The target is a DUF1330 domain-containing protein from Hyphomonadaceae.

Target sequence: MPAFIVATVEIQDLDKFKAYATTIAGLAEQYGGESVVKGAAIDVLEGSAPAGERIVVTRFPDEASARAYIADPVYADGKARRAGAATVCMRLVVT

Starting nanobody, numbered sequentially along the chain: EVQLVESGGGVVQPGGSLRLSCAASGFTFSKYRMYWYRQAAGIERELIAAIFINGGTYYVDSVKGRFTISRDNSENTMYLQMNSLRAEDTGLYYCARLDFRFRGGRVLEGTISWGQGTLVTVSS

Computed backbone of the complex, before any changes:
């Protein structure tokens, strides 16, 4: 059953964030990931969100694929590169 | 059982080249992404390159443009061509297979299979 990685992103250092994005480019696809939302801006309908916050949603064929993507050493290298560059909240949704 | 055997390490001068091999057995090699790591003295193993099932590749910045990872699925073998070697490339080089298994949403221990390593020494 499909699984989704849903991330909210507030970028503080664009150059470091781009380094992360370059490092992980194409990695999700190796696990069957498909981009659903590609860093779209958030329009708050109720409640509050940080200004300039973006949302990324990636659909995976199953929970195992989504978890393997996050566990991949290439992802870990990319995550290290974005340290201090963005506030990221990442959630896994299994349907 | 999964076995990974590295070879091709040696002593080389700065600027020199080496080609490492990783012979794999005990699993369907073509179905796995494969990885090269290295370990300098006093440091944890670090990822240096990866090769994906579809032939896509990844390199850390310190080796990009100098190292080339490749695979031959008919020979169950992965390679690392190392050019323009530098003193900081000295270390033990390991090939690795990652097999992430999950139980109750957790990654199981022992999900990475390692070879024994092959030593690369770059010295004048």
């Amino acid at each position: 059953m499909p699984a989704f990685i849903v991330a909210t992103v507030e970028i503080q250092d664009l150059d470091k964030f781009k380094a992360y994005a370059t490092t992980i480019a194409g990695l999700a696809e190796q696990y069957g990931g498909e981009s659903v939302v590609k860093g779209a801006a958030i329009d708050v309908l109720e409640g509050s969100a940080p200004a300039g916050e973006r949302i990324v949603v990636t659909r995976f064929p199953d929970e195992a694929s989504a978890r393997a993507y996050i566990a991949d050493p290439v992802y870990a290298d990319g995550k290290a590169r974005r340290a201090g560059a963005a506030t990221v909240c990442m959630r896994l949704v299994v349907t | 059982e999964v076995q990974l055997v590295e070879s091709g390490g040696g002593v080389v001068q700065p600027g020199g080249s080496l080609r490492l091999s990783c012979a794999a057995s005990g699993f369907t090699f073509s179905k796995y992404r494969m990885y090269w790591y290295r370990q300098a003295a006093g440091i944890e193993r670090e990822l240096i390159a990866a090769i994906f099932i579809n032939g896509g590749t990844y390199y850390v910045d310190s080796v990009k443009g100098r190292f080339t990872i490749s695979r031959d699925n008919s020979e169950n073998t992965m390679y690392l061509q190392m050019n323009s070697l530098r003193a900081e490339d000295t270390g033990l080089y390991y090939c690795a297979r990652l097999d992430f298994r999950f139980r109750g949403g957790r990654v199981l221990e022992g999900t990475i299979s390692w070879g024994q390593g092959t030593l690369v020494t770059v010295s004048s």

All the structures and binding outcomes here are computed predictions, and none has been measured.

## Trial 1: Y35L

The starting nanobody is the first template, the best design so far. It has no reliable pose on the target, so the contacts of its CDR1 residue Y35 are unknown. Is Y35L predicted to impair binding?

Yes, predicted binding is impaired, and Y35 stays. Leucine gives up an aromatic ring and a hydroxyl group, but the variant cannot be placed reliably either, so no contact explains the loss.

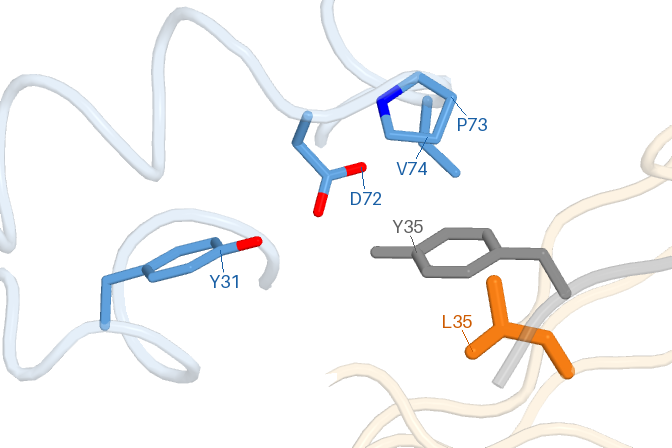
Y35L, with the old side chain in gray, the new one in orange and target residues Y31, D72, P73 and V74 in blue. These views use one predicted model apiece and draw its polar contacts as dashes; some don't hold up in repeat predictions, and the text doesn't count them.

## Trial 2: F102I

F102I replaces a CDR3 ring, whose partners are also unknown, with a branched hydrophobic side chain. What happens to predicted binding?

It stays about level, and the template is unchanged. The pose is still uncertain, so the tie says little about what this position prefers.

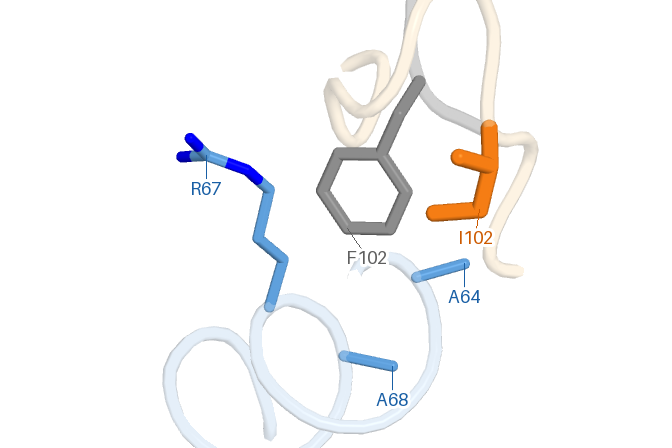
F102I, shown with target residues A64, R67 and A68.

## Trial 3: F100H

F100H puts a smaller, more polar ring at another CDR3 position with no established contacts. Is this variant expected to bind worse than the template?

Yes, it is predicted to be worse and is set aside. The position may prefer a nonpolar side chain, though there is no dependable pose to support that inference.

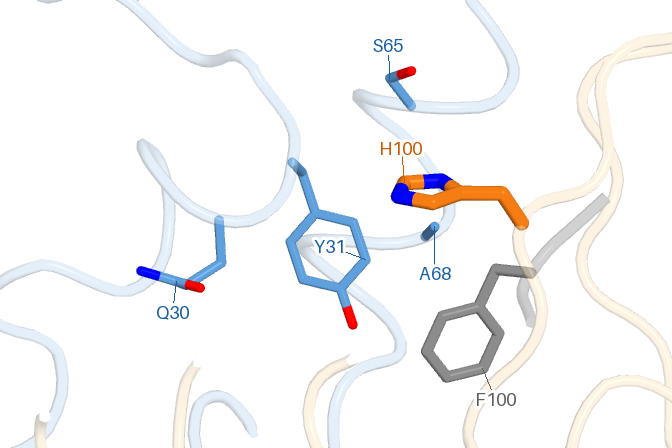
F100H, with the old binder laid onto the new pose and target residues Q30, Y31, S65 and A68 drawn.

## Trial 4: F100L/V107L/I112L

F100L/V107L/I112L turns three hydrophobic CDR3 residues, none with a known partner, into leucine. Is the prediction better, worse or a tie?

Better, and the variant becomes the template. A credible pose emerges, in which binder L100 rests on target A68, L107 lies against target R67, and L112 grazes target P73. Leucine may fit these helical surfaces better than a rigid ring or a side chain that branches next to the backbone, but no single substitution can take the credit.

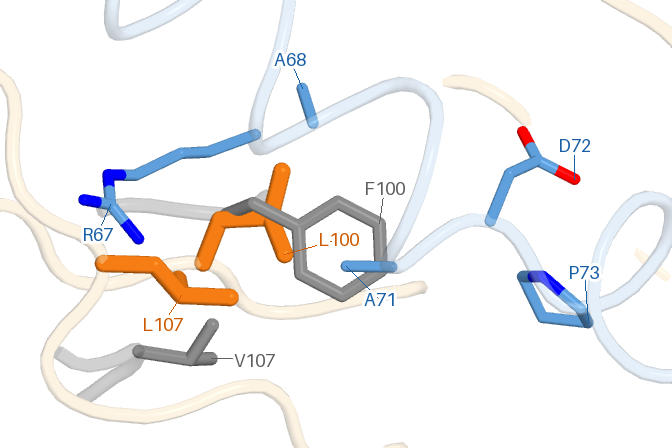
F100L and V107L, shown with target residues R67, A68, A71, D72 and P73.

## Trial 5: Y58V/L100I/G105P

In the template, CDR2 residue Y58 lies against target T23 and V74 and hydrogen bonds to target D77. In CDR3, L100 meets target A68, and the G105 backbone hydrogen bonds to target R67. How is Y58V/L100I/G105P expected to bind by comparison?

Far more weakly, according to the prediction, so the template stands. The pose becomes uncertain again. Valine lacks tyrosine's reach and hydroxyl, isoleucine moves the branch point, and proline restricts a backbone that glycine leaves flexible. Any of these could contribute.

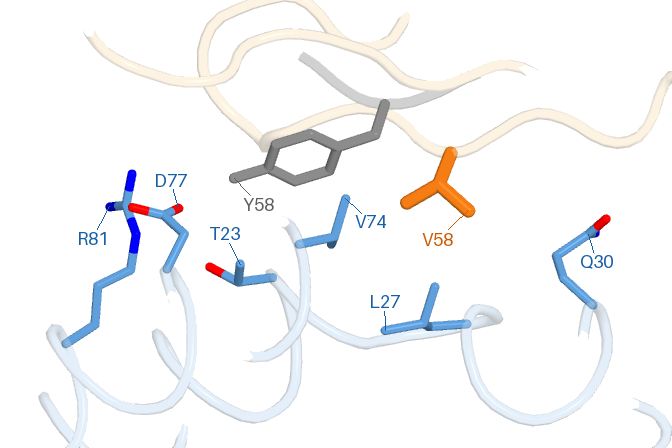
Y58V, shown with target residues including T23, V74, D77 and R81.

## Trial 6: L112F

L112F enlarges a binder side chain that only brushes target P73. What is the predicted outcome for binding?

A reduction, so L112 is kept. Aromatic rings often stack well on proline, yet this variant has no trustworthy pose. Phenylalanine may be too bulky for the space, or it may disturb the shape of CDR3.

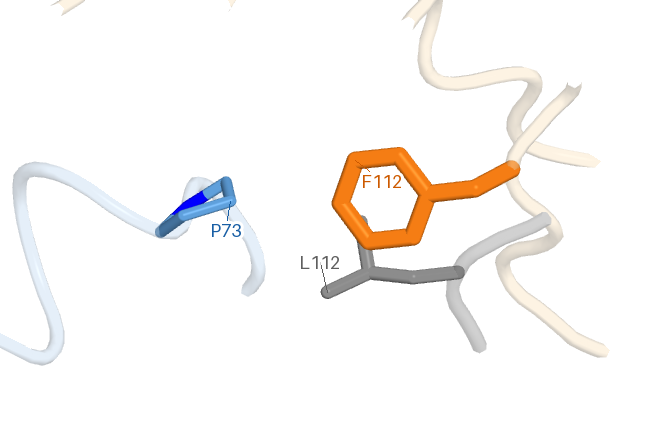
L112F, shown with target residue P73.

## Trial 7: Y35L/L98F/G105D

Binder Y35 hydrogen bonds to target D72 and sits against both D72 and P73. Binder L98 also meets that proline, while the G105 backbone bonds to target R67. Does Y35L/L98F/G105D impair predicted binding?

Yes, it does, and none of the three is carried forward. The variant cannot be placed with confidence. Losing the tyrosine's hydrogen bond and ring is a plausible cause, since Y35L alone also fares worse in trial 1, but extra bulk at 98 or lost flexibility at 105 may share the blame.

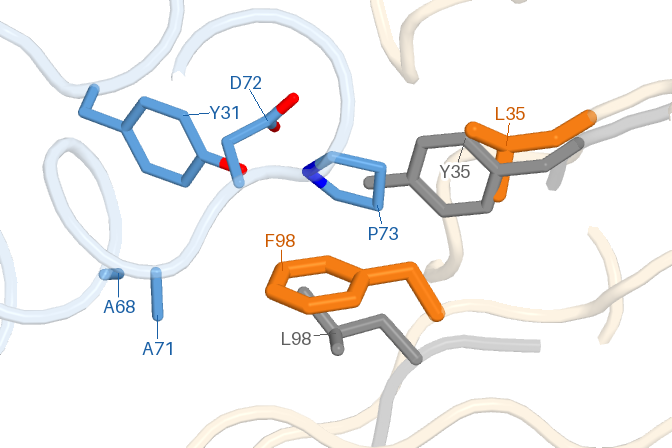
L98F and Y35L, shown with target residues Y31, A68, A71, D72 and P73.

## Trial 8: G110A

G110 in CDR3 makes no consistent contact with the target. What happens to predicted binding when the binder carries G110A?

It improves, and A110 joins the template. The alanine lightly touches target A71. Its methyl group may add a little nonpolar contact, and because alanine allows fewer backbone conformations than glycine, it may also steady the loop.

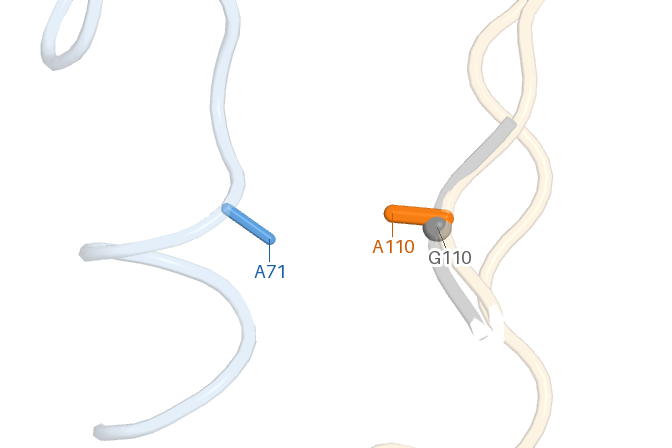
G110A, shown with target residue A71.

## Trial 9: F52K

The ring of F52 in CDR2 lies across target L27, Q30 and V74. Is F52K predicted to bind worse than the template?

Yes, it comes out worse, and F52 remains. Lysine keeps the contact with target Q30 but loses L27 and V74. A flexible chain with a charged tip is probably a poor replacement for a broad ring over these hydrophobic residues.

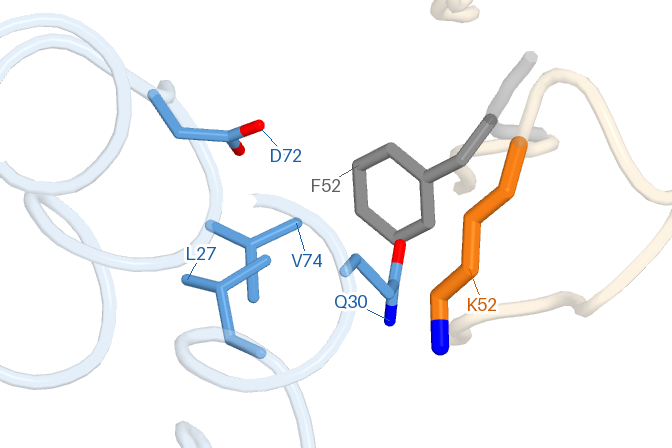
F52K, shown with target residues L27, Q30, D72 and V74.

## Trial 10: R106D

R106 in CDR3 sits close to target R67, bringing positive charges together. R106D reverses the charge on the binder's side. What does the prediction show for binding?

A large reduction, so the template keeps R106. No reliable pose remains, and the original contact does not explain the result, since aspartate should relieve repulsion from an arginine. Perhaps the new negative charge is unwelcome near target E63, or the short side chain alters the loop.

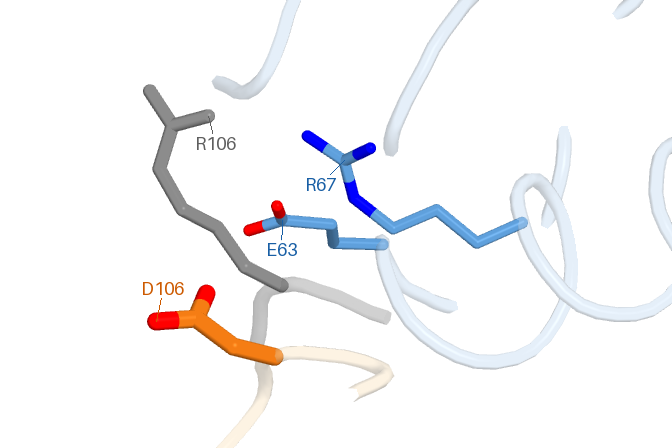
R106D, shown with target residues E63 and R67.

## Trial 11: A50L/F52Y/G105Y

In CDR2, A50 just reaches target V74, and F52 covers target L27, Q30 and V74. In CDR3, G105 now skims target E63 and R67. A50L/F52Y/G105Y enlarges all three, so how does its predicted binding compare with the template's?

It is far weaker, and the variant is dropped. With no dependable pose, the cause can only be inferred. Large side chains may not fit where alanine and glycine approach the target, and the added hydroxyl at 52 may suit a largely nonpolar patch poorly.

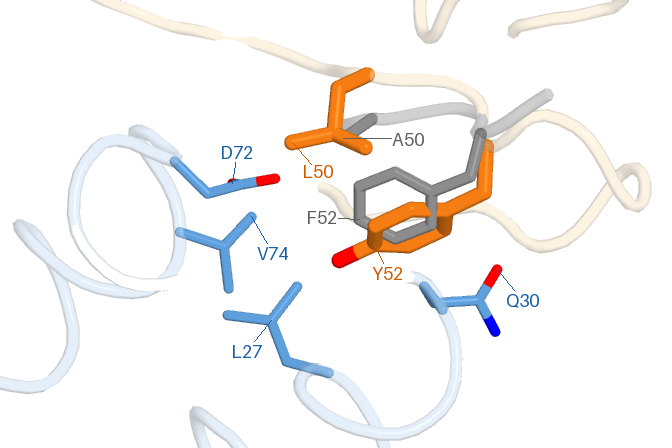
F52Y and A50L, shown with target residues L27, Q30, D72 and V74.

## Trial 12: R106K

R106K changes the binder arginine beside target R67 while preserving its positive charge. What is the computed binding outcome?

No meaningful shift, and R106 stays in the template. Lysine makes glancing contact with target E63 and R67. Taken with R106D, this suggests that a long, positive side chain suits the position and that arginine's particular head group is dispensable.

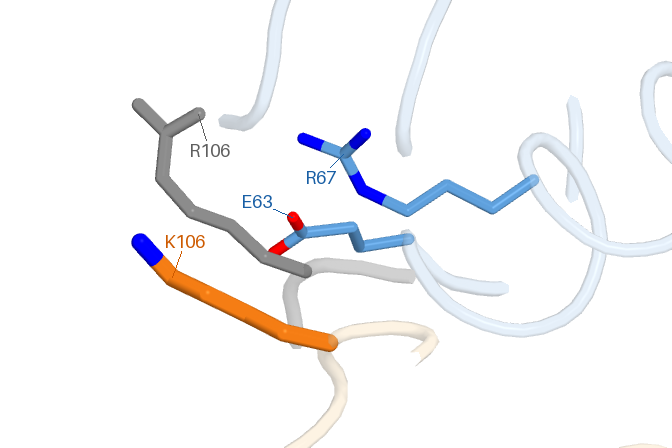
R106K, shown with target residues E63 and R67.

## Trial 13: R33I

R33 in CDR1 leans on target Y31 and hydrogen bonds to it. Is R33I, with its shorter, nonpolar side chain, expected to impair binding?

No, it improves predicted binding and is carried forward. I33 nestles against target Q30 and Y31. Elsewhere, the backbone of binder I53 gains a hydrogen bond to target Q30, and binder Y58 gains packing against target D77. The compact side chain may let the neighboring CDR2 settle closer, outweighing the lost hydrogen bond.

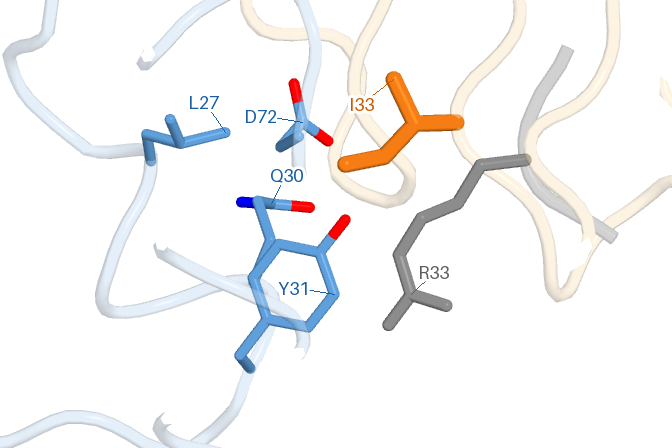
R33I, shown with target residues L27, Q30, Y31 and D72.

## Trial 14: N54T

N54 in CDR2 hydrogen bonds to target Q30. What happens to modelled binding when N54T puts another small polar residue there?

It deteriorates, so N54 is retained. Threonine also hydrogen bonds to target Q30, which leaves the loss unexplained by the contacts. One possibility is that the loop needs a backbone shape that asparagine adopts more readily.

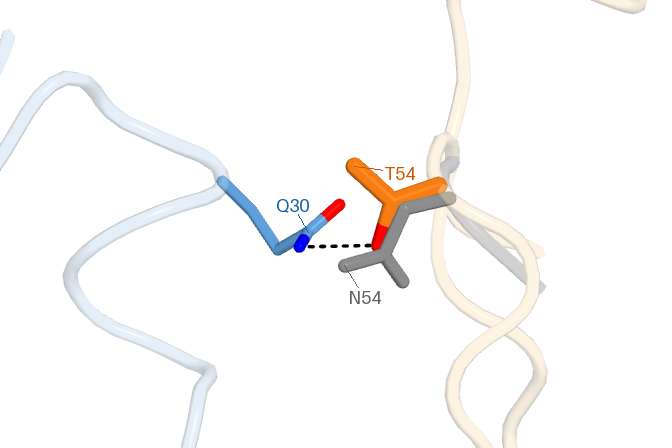
N54T, shown with target residue Q30.

## Trial 15: L107F

L107 in CDR3 lies against target R67, and L107F puts an aromatic ring in its place. Is this variant predicted to be worse than the template?

No, it is better and becomes the template. F107 still rests on target R67, where a flat ring probably offers arginine a broader surface and perhaps a cation–π attraction. Binder Y37, in the framework, gains contact with target P73, and N54 gains a backbone hydrogen bond to target Q30. Binder L98 trades target P73 for A68, so part of the benefit may come from a wider adjustment.

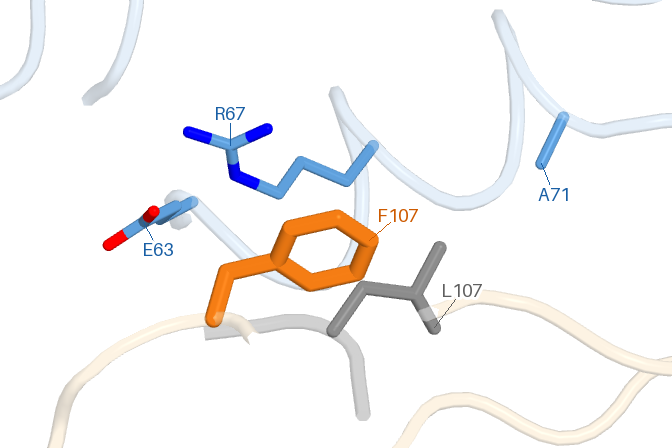
L107F, shown with target residues E63, R67 and A71.

## Trial 16: L98N/F102R/L112V

In CDR3, L98 now sits on target A68 and A71, F102 on target E63 and A64, and L112 on target P73. Would you expect L98N/F102R/L112V to rank better, worse or level?

Far worse in the prediction, leaving the template as it is. Binder N98 only grazes target Y31, D72 and P73, R102 brushes target A64, and V112 has no lasting contact. Binder N54 also loses its backbone bond to target Q30, and L100 its packing on target A64. Polar or shorter side chains probably loosen the hydrophobic face of CDR3, though their separate effects are unknown.

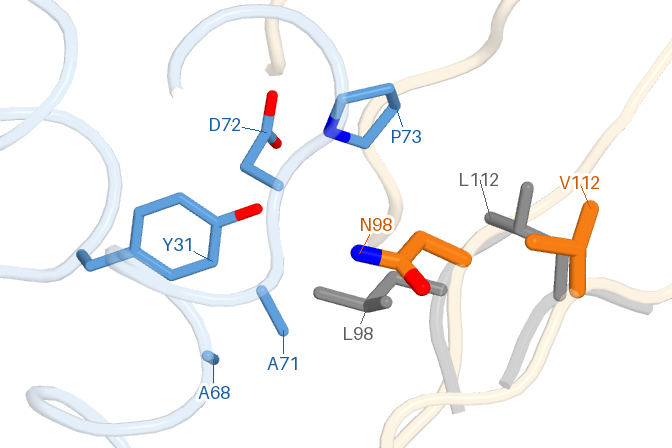
L98N and L112V, shown with target residues Y31, A68, A71, D72 and P73.

## Trial 17: F52V/N54V/F102W

Binder F52 covers target L27 and Q30, N54 has a backbone hydrogen bond to that glutamine, and F102 lies on target E63 and A64. How is F52V/N54V/F102W predicted to bind relative to the template?

Far more weakly, so it is not kept. The pose shifts: binder V52 skims target T22, T23 and A25, V54 just reaches target A25, and W102 lands on target Y31 and P61. Binder Y35 exchanges its packing on target D72 and P73 for V74, and I33 loses target Y31. New contacts from binder Y58 and Y59 to target R81 apparently cannot compensate. Shrinking one ring while enlarging another may tip the binder out of position, but no substitution is tested alone.

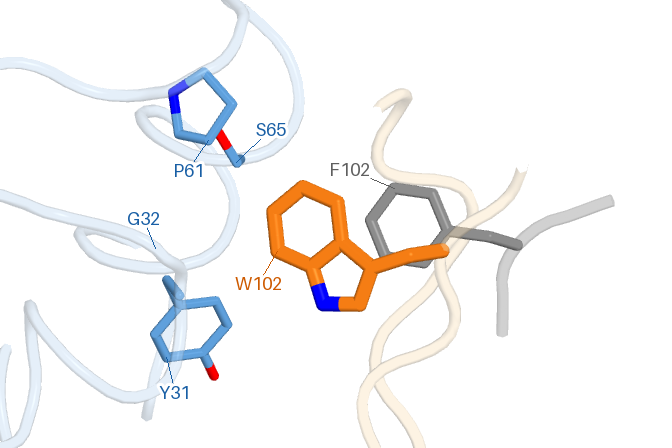
F102W, with the old binder laid onto the new pose and target residues Y31, G32, P61 and S65 drawn.

## What the predictions favor

The best design is the template from trial 15. It differs from the start by R33I/F100L/V107F/G110A/I112L and is predicted to bind far better, with a confidently modelled interface.

Final nanobody: EVQLVESGGGVVQPGGSLRLSCAASGFTFSKYIMYWYRQAAGIERELIAAIFINGGTYYVDSVKGRFTISRDNSENTMYLQMNSLRAEDTGLYYCARLDLRFRGGRFLEATLSWGQGTLVTVSS

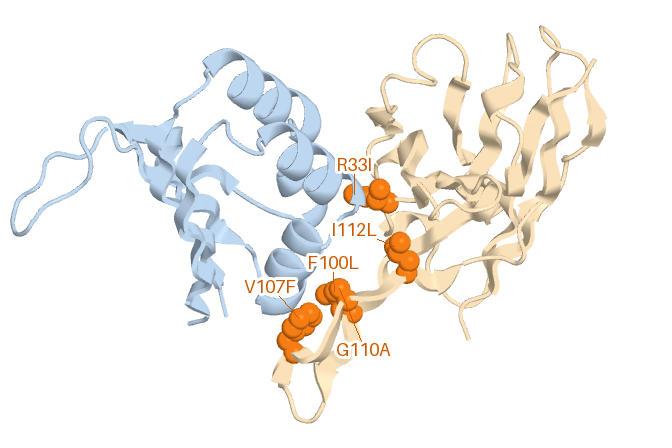
The final complex, with the target in pale blue, the binder in pale orange and side chains that differ from the start as orange spheres.

The predictions favor a hydrophobic CDR3 face along the target helix that carries E63 to A71. Binder leucines at 98 and 100 cover target A64, A68 and A71, while phenylalanines at 102 and 107 meet target E63, A64 and R67. Alanine is preferred to glycine at binder position 110. Just beyond, target P73 is surrounded by binder Y35, Y37, L47 and L112, and Y35 also hydrogen bonds to target D72.

Around target L27, Q30 and Y31, the favored binder has a compact hydrophobic residue at 33, phenylalanine at 52 and asparagine at 54, with backbone hydrogen bonds from 53 and 54 to the glutamine. Binder Y58 combines packing on target T23 and V74 with hydrogen bonds to target D77 and R81, and binder D61 forms a salt bridge with that arginine.

In the binder, the predictions argue against leucine at 35, lysine at 52, threonine at 54, histidine at 100 and phenylalanine at 112. Position 106 accepts arginine or lysine but fares badly with aspartate. Replacing Y58 or G105, enlarging A50 and making the CDR3 face polar also look unfavorable, although that evidence comes largely from combined substitutions.